The target is a transglycosylase, or possibly one domain of it.

Target sequence: MKVTCKEGCNKEFTISRLKAKRLRDGIEKNYFTCPYCSKEYVSYYTDAAIRKEQKRLLNIEKKHEQTRKLELKEQYKRKYKMVFADIVKASDDLKARIESHANR

Starting nanobody, numbered sequentially rather than by an antibody scheme: EVQLVESGGGLVQAGGSLRLSCAASGFTRSIYLMYWYRQAPGKEREWVAAINKIGIAVYADSVKGRFTISRDNSKNTVYLQMNSLKPEDTAVYYCNVSQDPYNPFPPPYWGQGTQVTVSS

Predicted structure:
């Protein structure tokens, strides 16, 4: 995907995947850097609990896909929706906490 | 080259409807998740909806029952049917996609978006 380094050198570059860096307390930063000026662009943060729930989300999706019984399929579908929304909220809360401390 | 092109925005009266479209191009691998986000002036971008590869849709509480996300995998296109629109839905709407099945988070790249304005 083409991007412009708007917060740095204004040069265009292409990225294909995010980098991950382990921080304190089991936190991972998922980001990319401008190859010209090294400006970092953070996409999201996870911690160990969020990463466990991400694996759980994938497993629920697989079980839903493999299940033929409609009632069980609906149970996996509902579980998927709940876990997905919980991960989004947990990550938003984590990002707010980390970026609040960085401003201190 | 990967591109995200949103369309279908406009001006509509409260209670009205709009249908947004987003074409994703330049991908060489399967798209697992497709998303809609929105950003009102002076506010942070917020998640609206997501749909996975097999059609499971998830919504933010503020839009449940009013908005419907759908996708056409053959065209790598995601749609947002917005009904019962409120002035609070006024925002620039952005689509995004992810090729990572573990990850409900979109990459940090955004298209220009499409403006939705709901008048009272």
């Amino acid at each position: 995907m083409k991007v412009t380094c708007k917060e740095g050198c204004n040069k265009e570059f292409t990225i294909s995947r995010l980098k991950a860096k382990r921080l304190r307390d089991g936190i991972e930063k998922n980001y990319f850097t401008c190859p010209y000026c090294s400006k970092e662009y953070v996409s999201y943060y996870t911690d160990a609990a969020i990463r466990k729930e991400q694996k759980r989300l994938l497993n629920i999706e697989k079980k839903h896909e493999q299940t033929r019984k409609l009632e069980l399929k609906e149970q996996y579908k509902r579980k998927y929706k709940m876990v997905f929304a919980d991960i989004v909220k947990a990550s938003d809360d984590l990002k707010a906490r980390i970026e609040s401390h960085a401003n201190r | 080259e990967v591109q995200l092109v949103e369309s279908g925005g406009g001006l509509v009266q409260a209670g009205g409807s709009l249908r947004l479209s987003c074409a994703a191009s330049g991908f060489t691998r399967s798209i697992y998740l497709m998303y809609w986000y929105r950003q009102a002036p002076g506010k942070e971008r917020e998640w609206v909806a997501a749909i996975n590869k097999i059609g499971i849709a998830v919504y933010a509480d503020s839009v449940k029952g009013r908005f419907t996300i759908s996708r056409d995998n053959s065209k790598n296109t995601v749609y947002l049917q917005m009904n019962s629109l409120k002035p609070e839905d006024t925002a620039v709407y952005y689509c995004n996609v992810s090729q990572d099945p573990y990850n409900p988070f979109p990459p940090p790249y955004w298209g220009q978006g499409t403006q939705v304005t709901v008048s009272s």

Every structure and binding outcome here is a computed prediction, and none has been measured in an experiment.

## Step 1: Positions 56 and 102

Changing the binder's I to R at position 56 and Y to R at position 102 is strongly disfavored by the calculation. In CDR2, I56 packs against the target's H64, K77, Y80 and K81. In CDR3, Y102 rests on target L58 and hydrogen-bonds to Q54 through its backbone. The variant cannot be placed reliably, perhaps because it brings positive charge to a lysine-rich surface. The starting design remains the incumbent, the best so far.

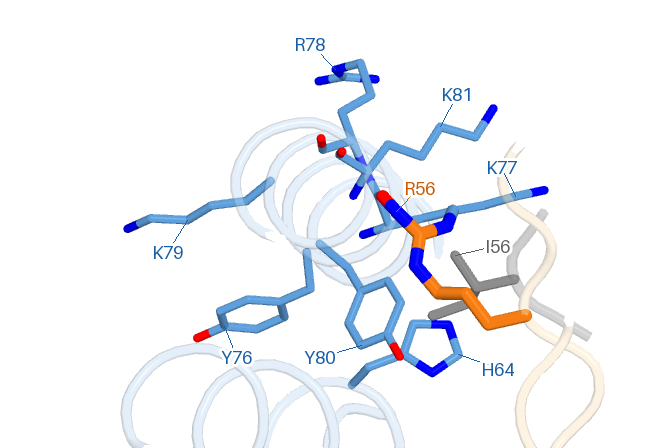
I to R at position 56 near target H64, K77, Y80 and K81, with the old side chain gray, the new one orange and target residues blue. The close-ups each come from a single predicted structure, whose polar contacts are dashed; a bond that most other predictions lack is treated as absent in the text.

## Step 2: Positions 58 and 105

V to I at position 58, with F to W at position 105, is predicted to destabilize the complex. I58 keeps valine's contacts with target Y80, K81 and F84. W105 still touches target Y44 and S91 and adds a hydrogen bond to S91, but loses I87. That may be a poor trade, though either substitution could be responsible. Both are dropped.

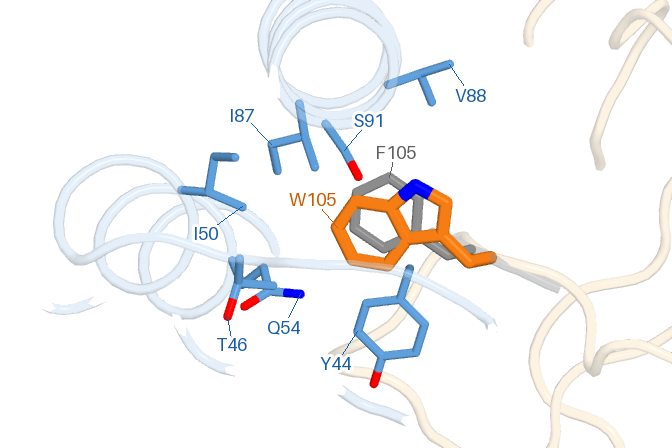
F to W at position 105, with target Y44, I87 and S91.

## Step 3: Positions 58 and 103

The calculation strongly disfavors V to D at position 58 combined with N to F at position 103. No dependable binding geometry emerges. Aspartate would put a charge against target Y80 and F84, while phenylalanine cannot reproduce the side-chain hydrogen bonding available to N103, which bonds to target Y44. The incumbent stays.

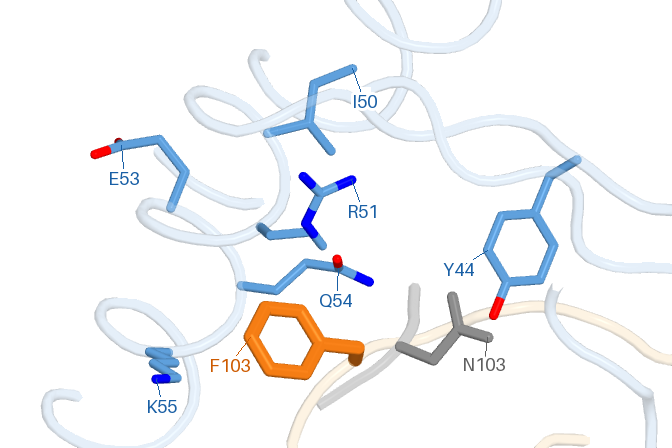
N to F at position 103, laid onto the earlier design's pose near target Y44 and Q54.

## Step 4: Positions 32 and 57

Y to H at position 32 and A to P at position 57 are together computed to be favorable. In CDR1, Y32 has no lasting contact, whereas H32 hydrogen-bonds to target E61, a natural partner for a histidine donor. A57 only grazes target K81, but P57 packs against it and may also stiffen CDR2. Either could supply the gain, and both enter the incumbent.

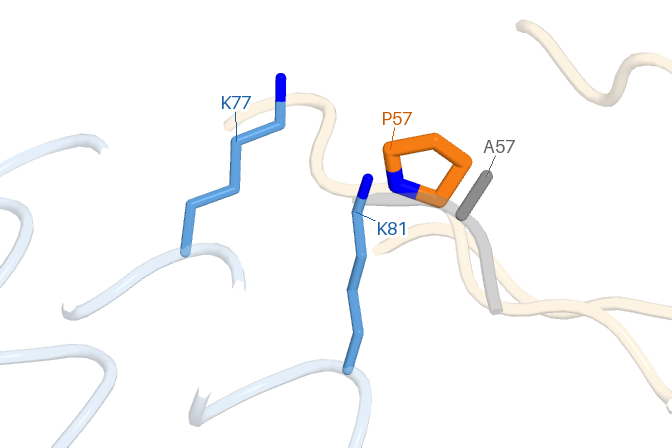
A to P at position 57, with target K77 and K81.

## Step 5: Positions 50 and 102

Replacing A with G at position 50 and Y with I at position 102 is computed to be unfavorable. I102 still meets target L58, but glycine lacks the methyl group that A50 sets against target F84. Binder W47 also loses target A85. New hydrogen bonds, from binder N52 to target Y80 and from the P106 backbone to target S43, apparently do not compensate. Neither substitution is kept.

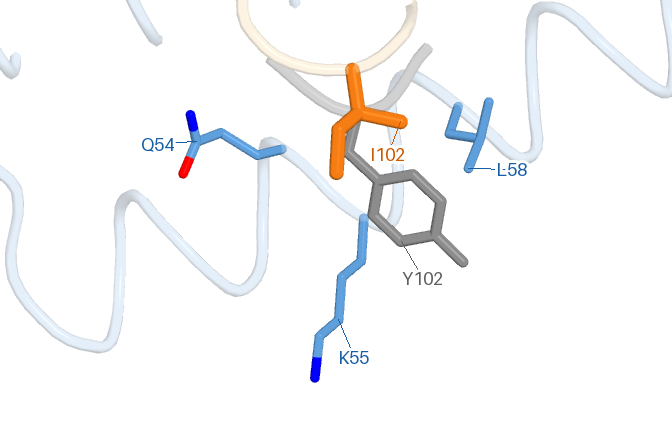
Y to I at position 102, with target Q54, K55 and L58.

## Step 6: Positions 56 and 58

I to V at position 56, paired with V to E at position 58, is predicted to destabilize the complex greatly. The variant has no reliable pose. Valine shortens a side chain that reaches from target H64 to K81, and glutamate introduces charge beside target F84. As in step 3, an acid at 58 may be costly to bury despite the nearby K81. The incumbent holds.

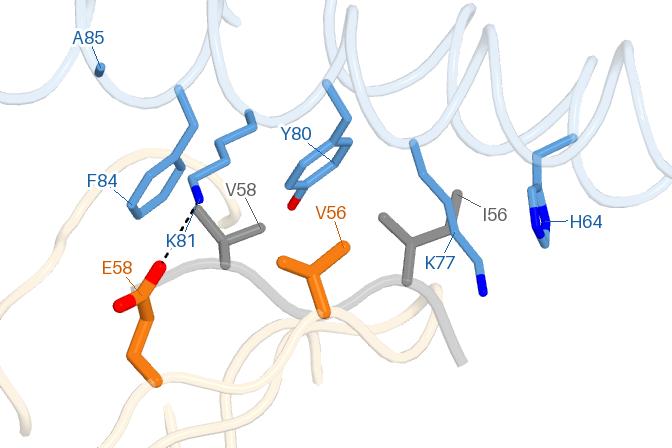
I to V at position 56 and V to E at position 58, with target H64, Y80, K81 and F84.

## Step 7: Positions 33 and 54

The calculation is indifferent to L to I at position 33 with I to R at position 54. I33 touches target F84 just as leucine does. R54 forms a salt bridge with target E65 but gives up isoleucine's packing on H64, and smaller shifts occur elsewhere. Exposed salt bridges compete with water, which may limit the benefit. The incumbent is unchanged.

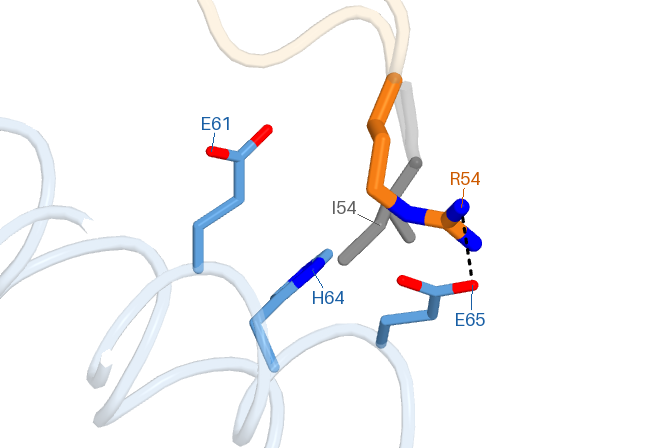
I to R at position 54, with target E61, H64 and E65.

## Step 8: Position 98

S to N at position 98 is favored by the calculation. Neither version of this CDR3 residue holds a contact with the target, so the contacts do not explain the gain. An effect on loop shape is one possibility. N98 joins the incumbent.

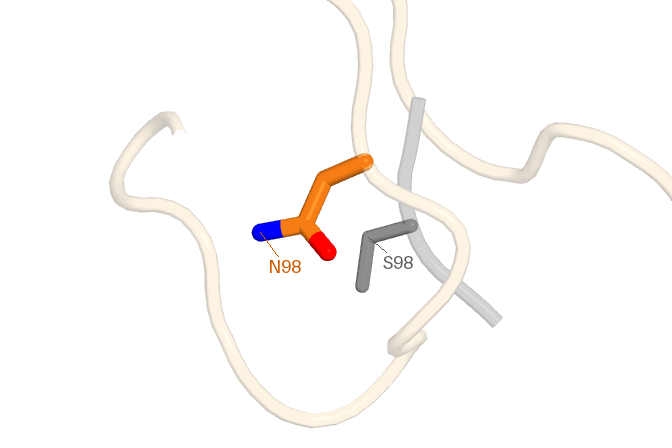
S to N at position 98, with no target residue close enough to draw.

## Step 9: Position 108

On its own, P to G at position 108 is predicted to destabilize the complex. The proline ring packs on a hydrophobic patch made of target I15, L18 and F32, while glycine only brushes F32 and S43. Binder F105 picks up target I50, but the lost packing and a looser backbone probably outweigh it. P108 stays.

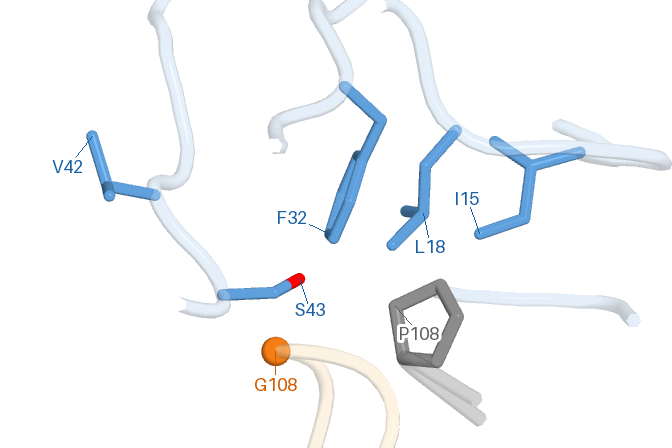
P to G at position 108, with target I15, L18 and F32.

## Step 10: Positions 108 and 109

P to G at position 108, now with Y to F at position 109, is computed to be about neutral. G108 again makes only glancing contact. F109 keeps tyrosine's contact with target M1 and also reaches I15. Comparison with step 9 suggests that F109 offsets the glycine, perhaps by covering part of the vacated patch. With no net gain, neither is adopted.

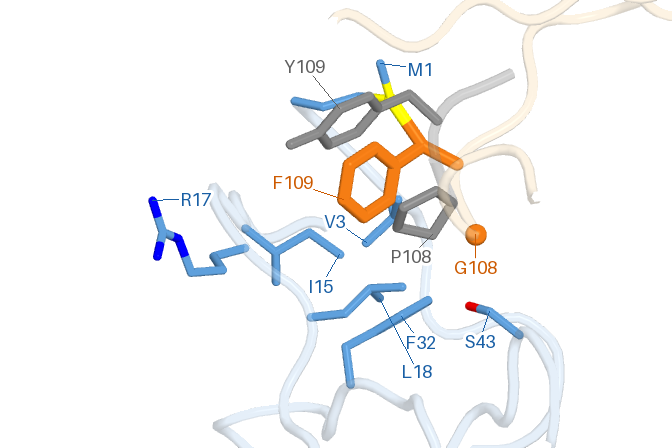
Y to F at position 109 and P to G at position 108, with target M1, I15, L18 and F32.

## Step 11: Positions 32 and 58

Reverting H to Y at position 32 while changing V to I at position 58 is computed to be very unfavorable. Y32 loses the hydrogen bond to target E61, and I58 touches the same target residues as valine. The missing bond is the visible difference, but I58 also appears in the disfavored step 2 and may share the cost. H32 and V58 remain.

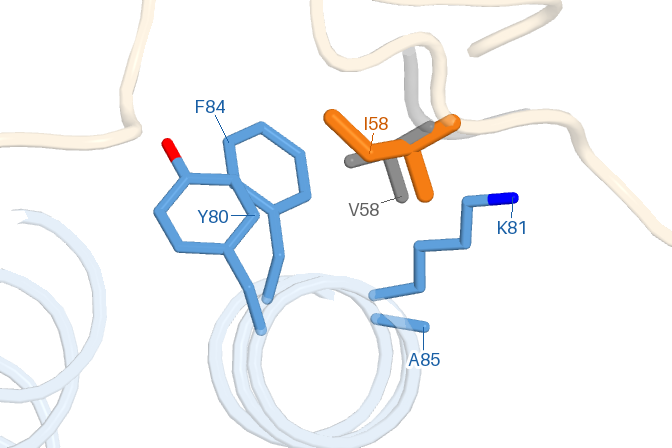
V to I at position 58, with target Y80, K81 and F84.

## Step 12: Positions 102 and 105

The calculation disfavors Y to F at position 102 together with F to W at position 105. F102 keeps the backbone bond to target Q54 but shifts from L58 onto Q54 and K55. This time W105 retains all of phenylalanine's partners, including target I87, and adds T46, I50 and Q54. Broader contact need not mean a better fit, and the loss of L58 may also matter. The incumbent stands.

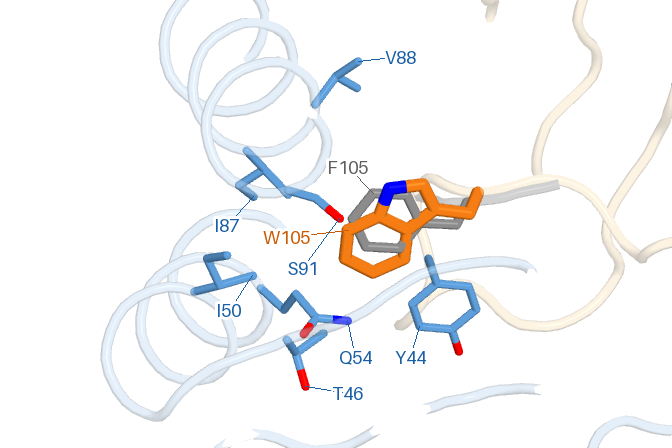
F to W at position 105, with target Y44, T46, I50, Q54, I87 and S91.

## Step 13: Position 101

P to L at position 101 leaves the predicted stability essentially unchanged. Both residues merely skim target L58, suggesting a position at the rim of the interface. A salt bridge appears between binder K53 and target E61 without a net benefit. P101 is retained.

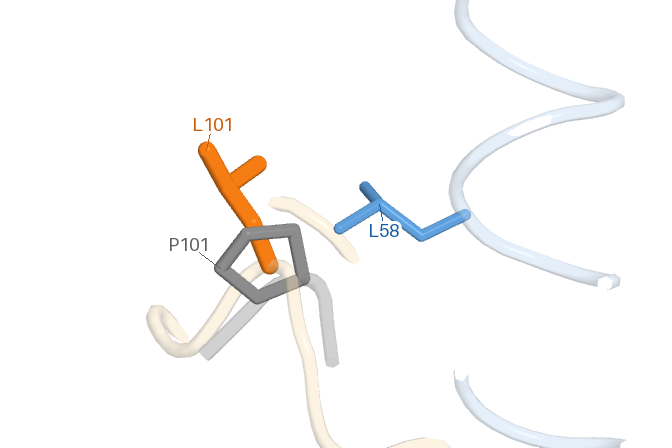
P to L at position 101, with target L58.

## Step 14: Positions 58 and 101

V to L at position 58 plus P to G at position 101 is computed to be unfavorable. The binder's L58 keeps target K81 and F84 but loses Y80, and G101 remains peripheral. Framework residue W47 comes away from target F84, A85 and V88, while binder P104 and F105 gain V88. The longer leucine or a more flexible CDR3 may be shifting the binder along this helix. Both substitutions are discarded.

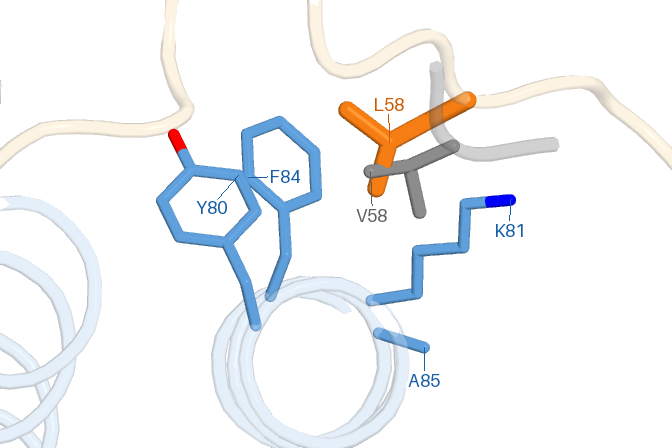
V to L at position 58, with target Y80, K81, F84 and A85.

## Step 15: Positions 33 and 99

L to F at position 33 with Q to T at position 99 is predicted to stabilize the complex. F33 packs on target F84 as leucine does, but offers an aromatic ring that may fit it better. Neither Q99 nor T99 makes steady contact, and binder P104 gains target L57. The credit cannot be divided, and the pair is carried into the incumbent.

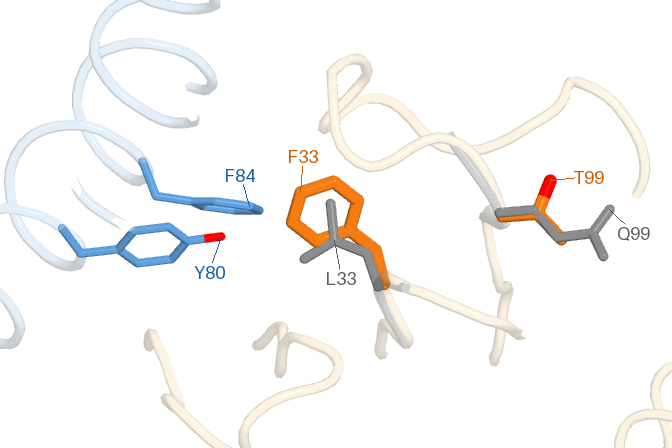
L to F at position 33 and Q to T at position 99, with target Y80 and F84.

## Step 16: Positions 52 and 54

N to H at position 52 alongside I to K at position 54 is strongly disfavored by the calculation. N52 hydrogen-bonds to target E61 and Y80, whereas H52 engages only E61. K54 trades packing on E61 and E65 for a salt bridge to E65. Binder H32 also loses its bond to E61, and I56 loses target H64 and Y80. The bulkier histidine may be disrupting this network, though it is not tested alone. The incumbent stays.

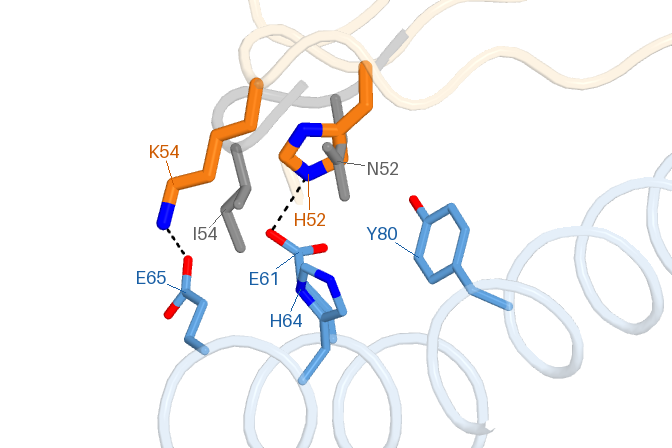
N to H at position 52 and I to K at position 54, with target E61, H64, E65 and Y80.

## What the predictions favor

The best design comes from step 15 and carries H32, F33, P57, N98 and T99. It is strongly favored over the start by the calculation, with a confidently modelled interface.

Its sequence: EVQLVESGGGLVQAGGSLRLSCAASGFTRSIHFMYWYRQAPGKEREWVAAINKIGIPVYADSVKGRFTISRDNSKNTVYLQMNSLKPEDTAVYYCNVNTDPYNPFPPPYWGQGTQVTVSS

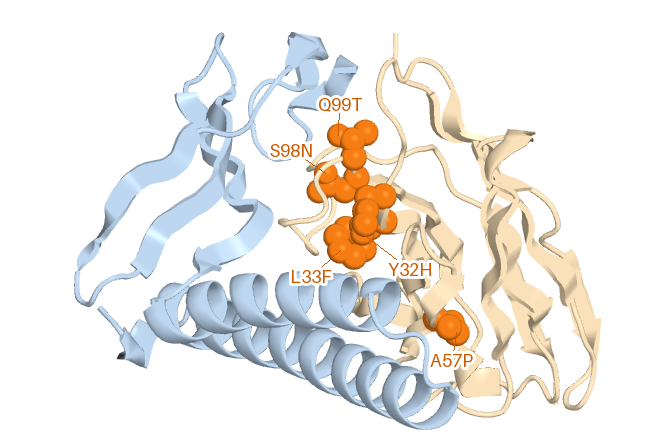
The whole final complex, with the target pale blue, the binder pale orange and side chains that differ from the start as orange spheres.

The predictions favor close nonpolar packing around target F84 and Y80. Binder F33, W47, A50, V58 and P104 surround F84, while I56 and P57 lie against K81. Position 58 appears to need a compact hydrophobic side chain: every variant with a larger or acidic residue there is disfavored, though each carries a second substitution.

Polar contacts look best supplied by modest, neutral side chains, with H32 and N52 bonding to target E61, N52 to Y80, and N103 to Y44. CDR3 adds rings: Y102 on target L58, F105 between Y44 and I87, and P108 on I15, L18 and F32. N98 is favored without touching the target.

The calculations argue against glycine where a side chain packs, tryptophan at 105, and arginine at 56 and 102 together. No variant that adds a salt bridge brings a predicted gain, so this target seems to reward fit more than added charge.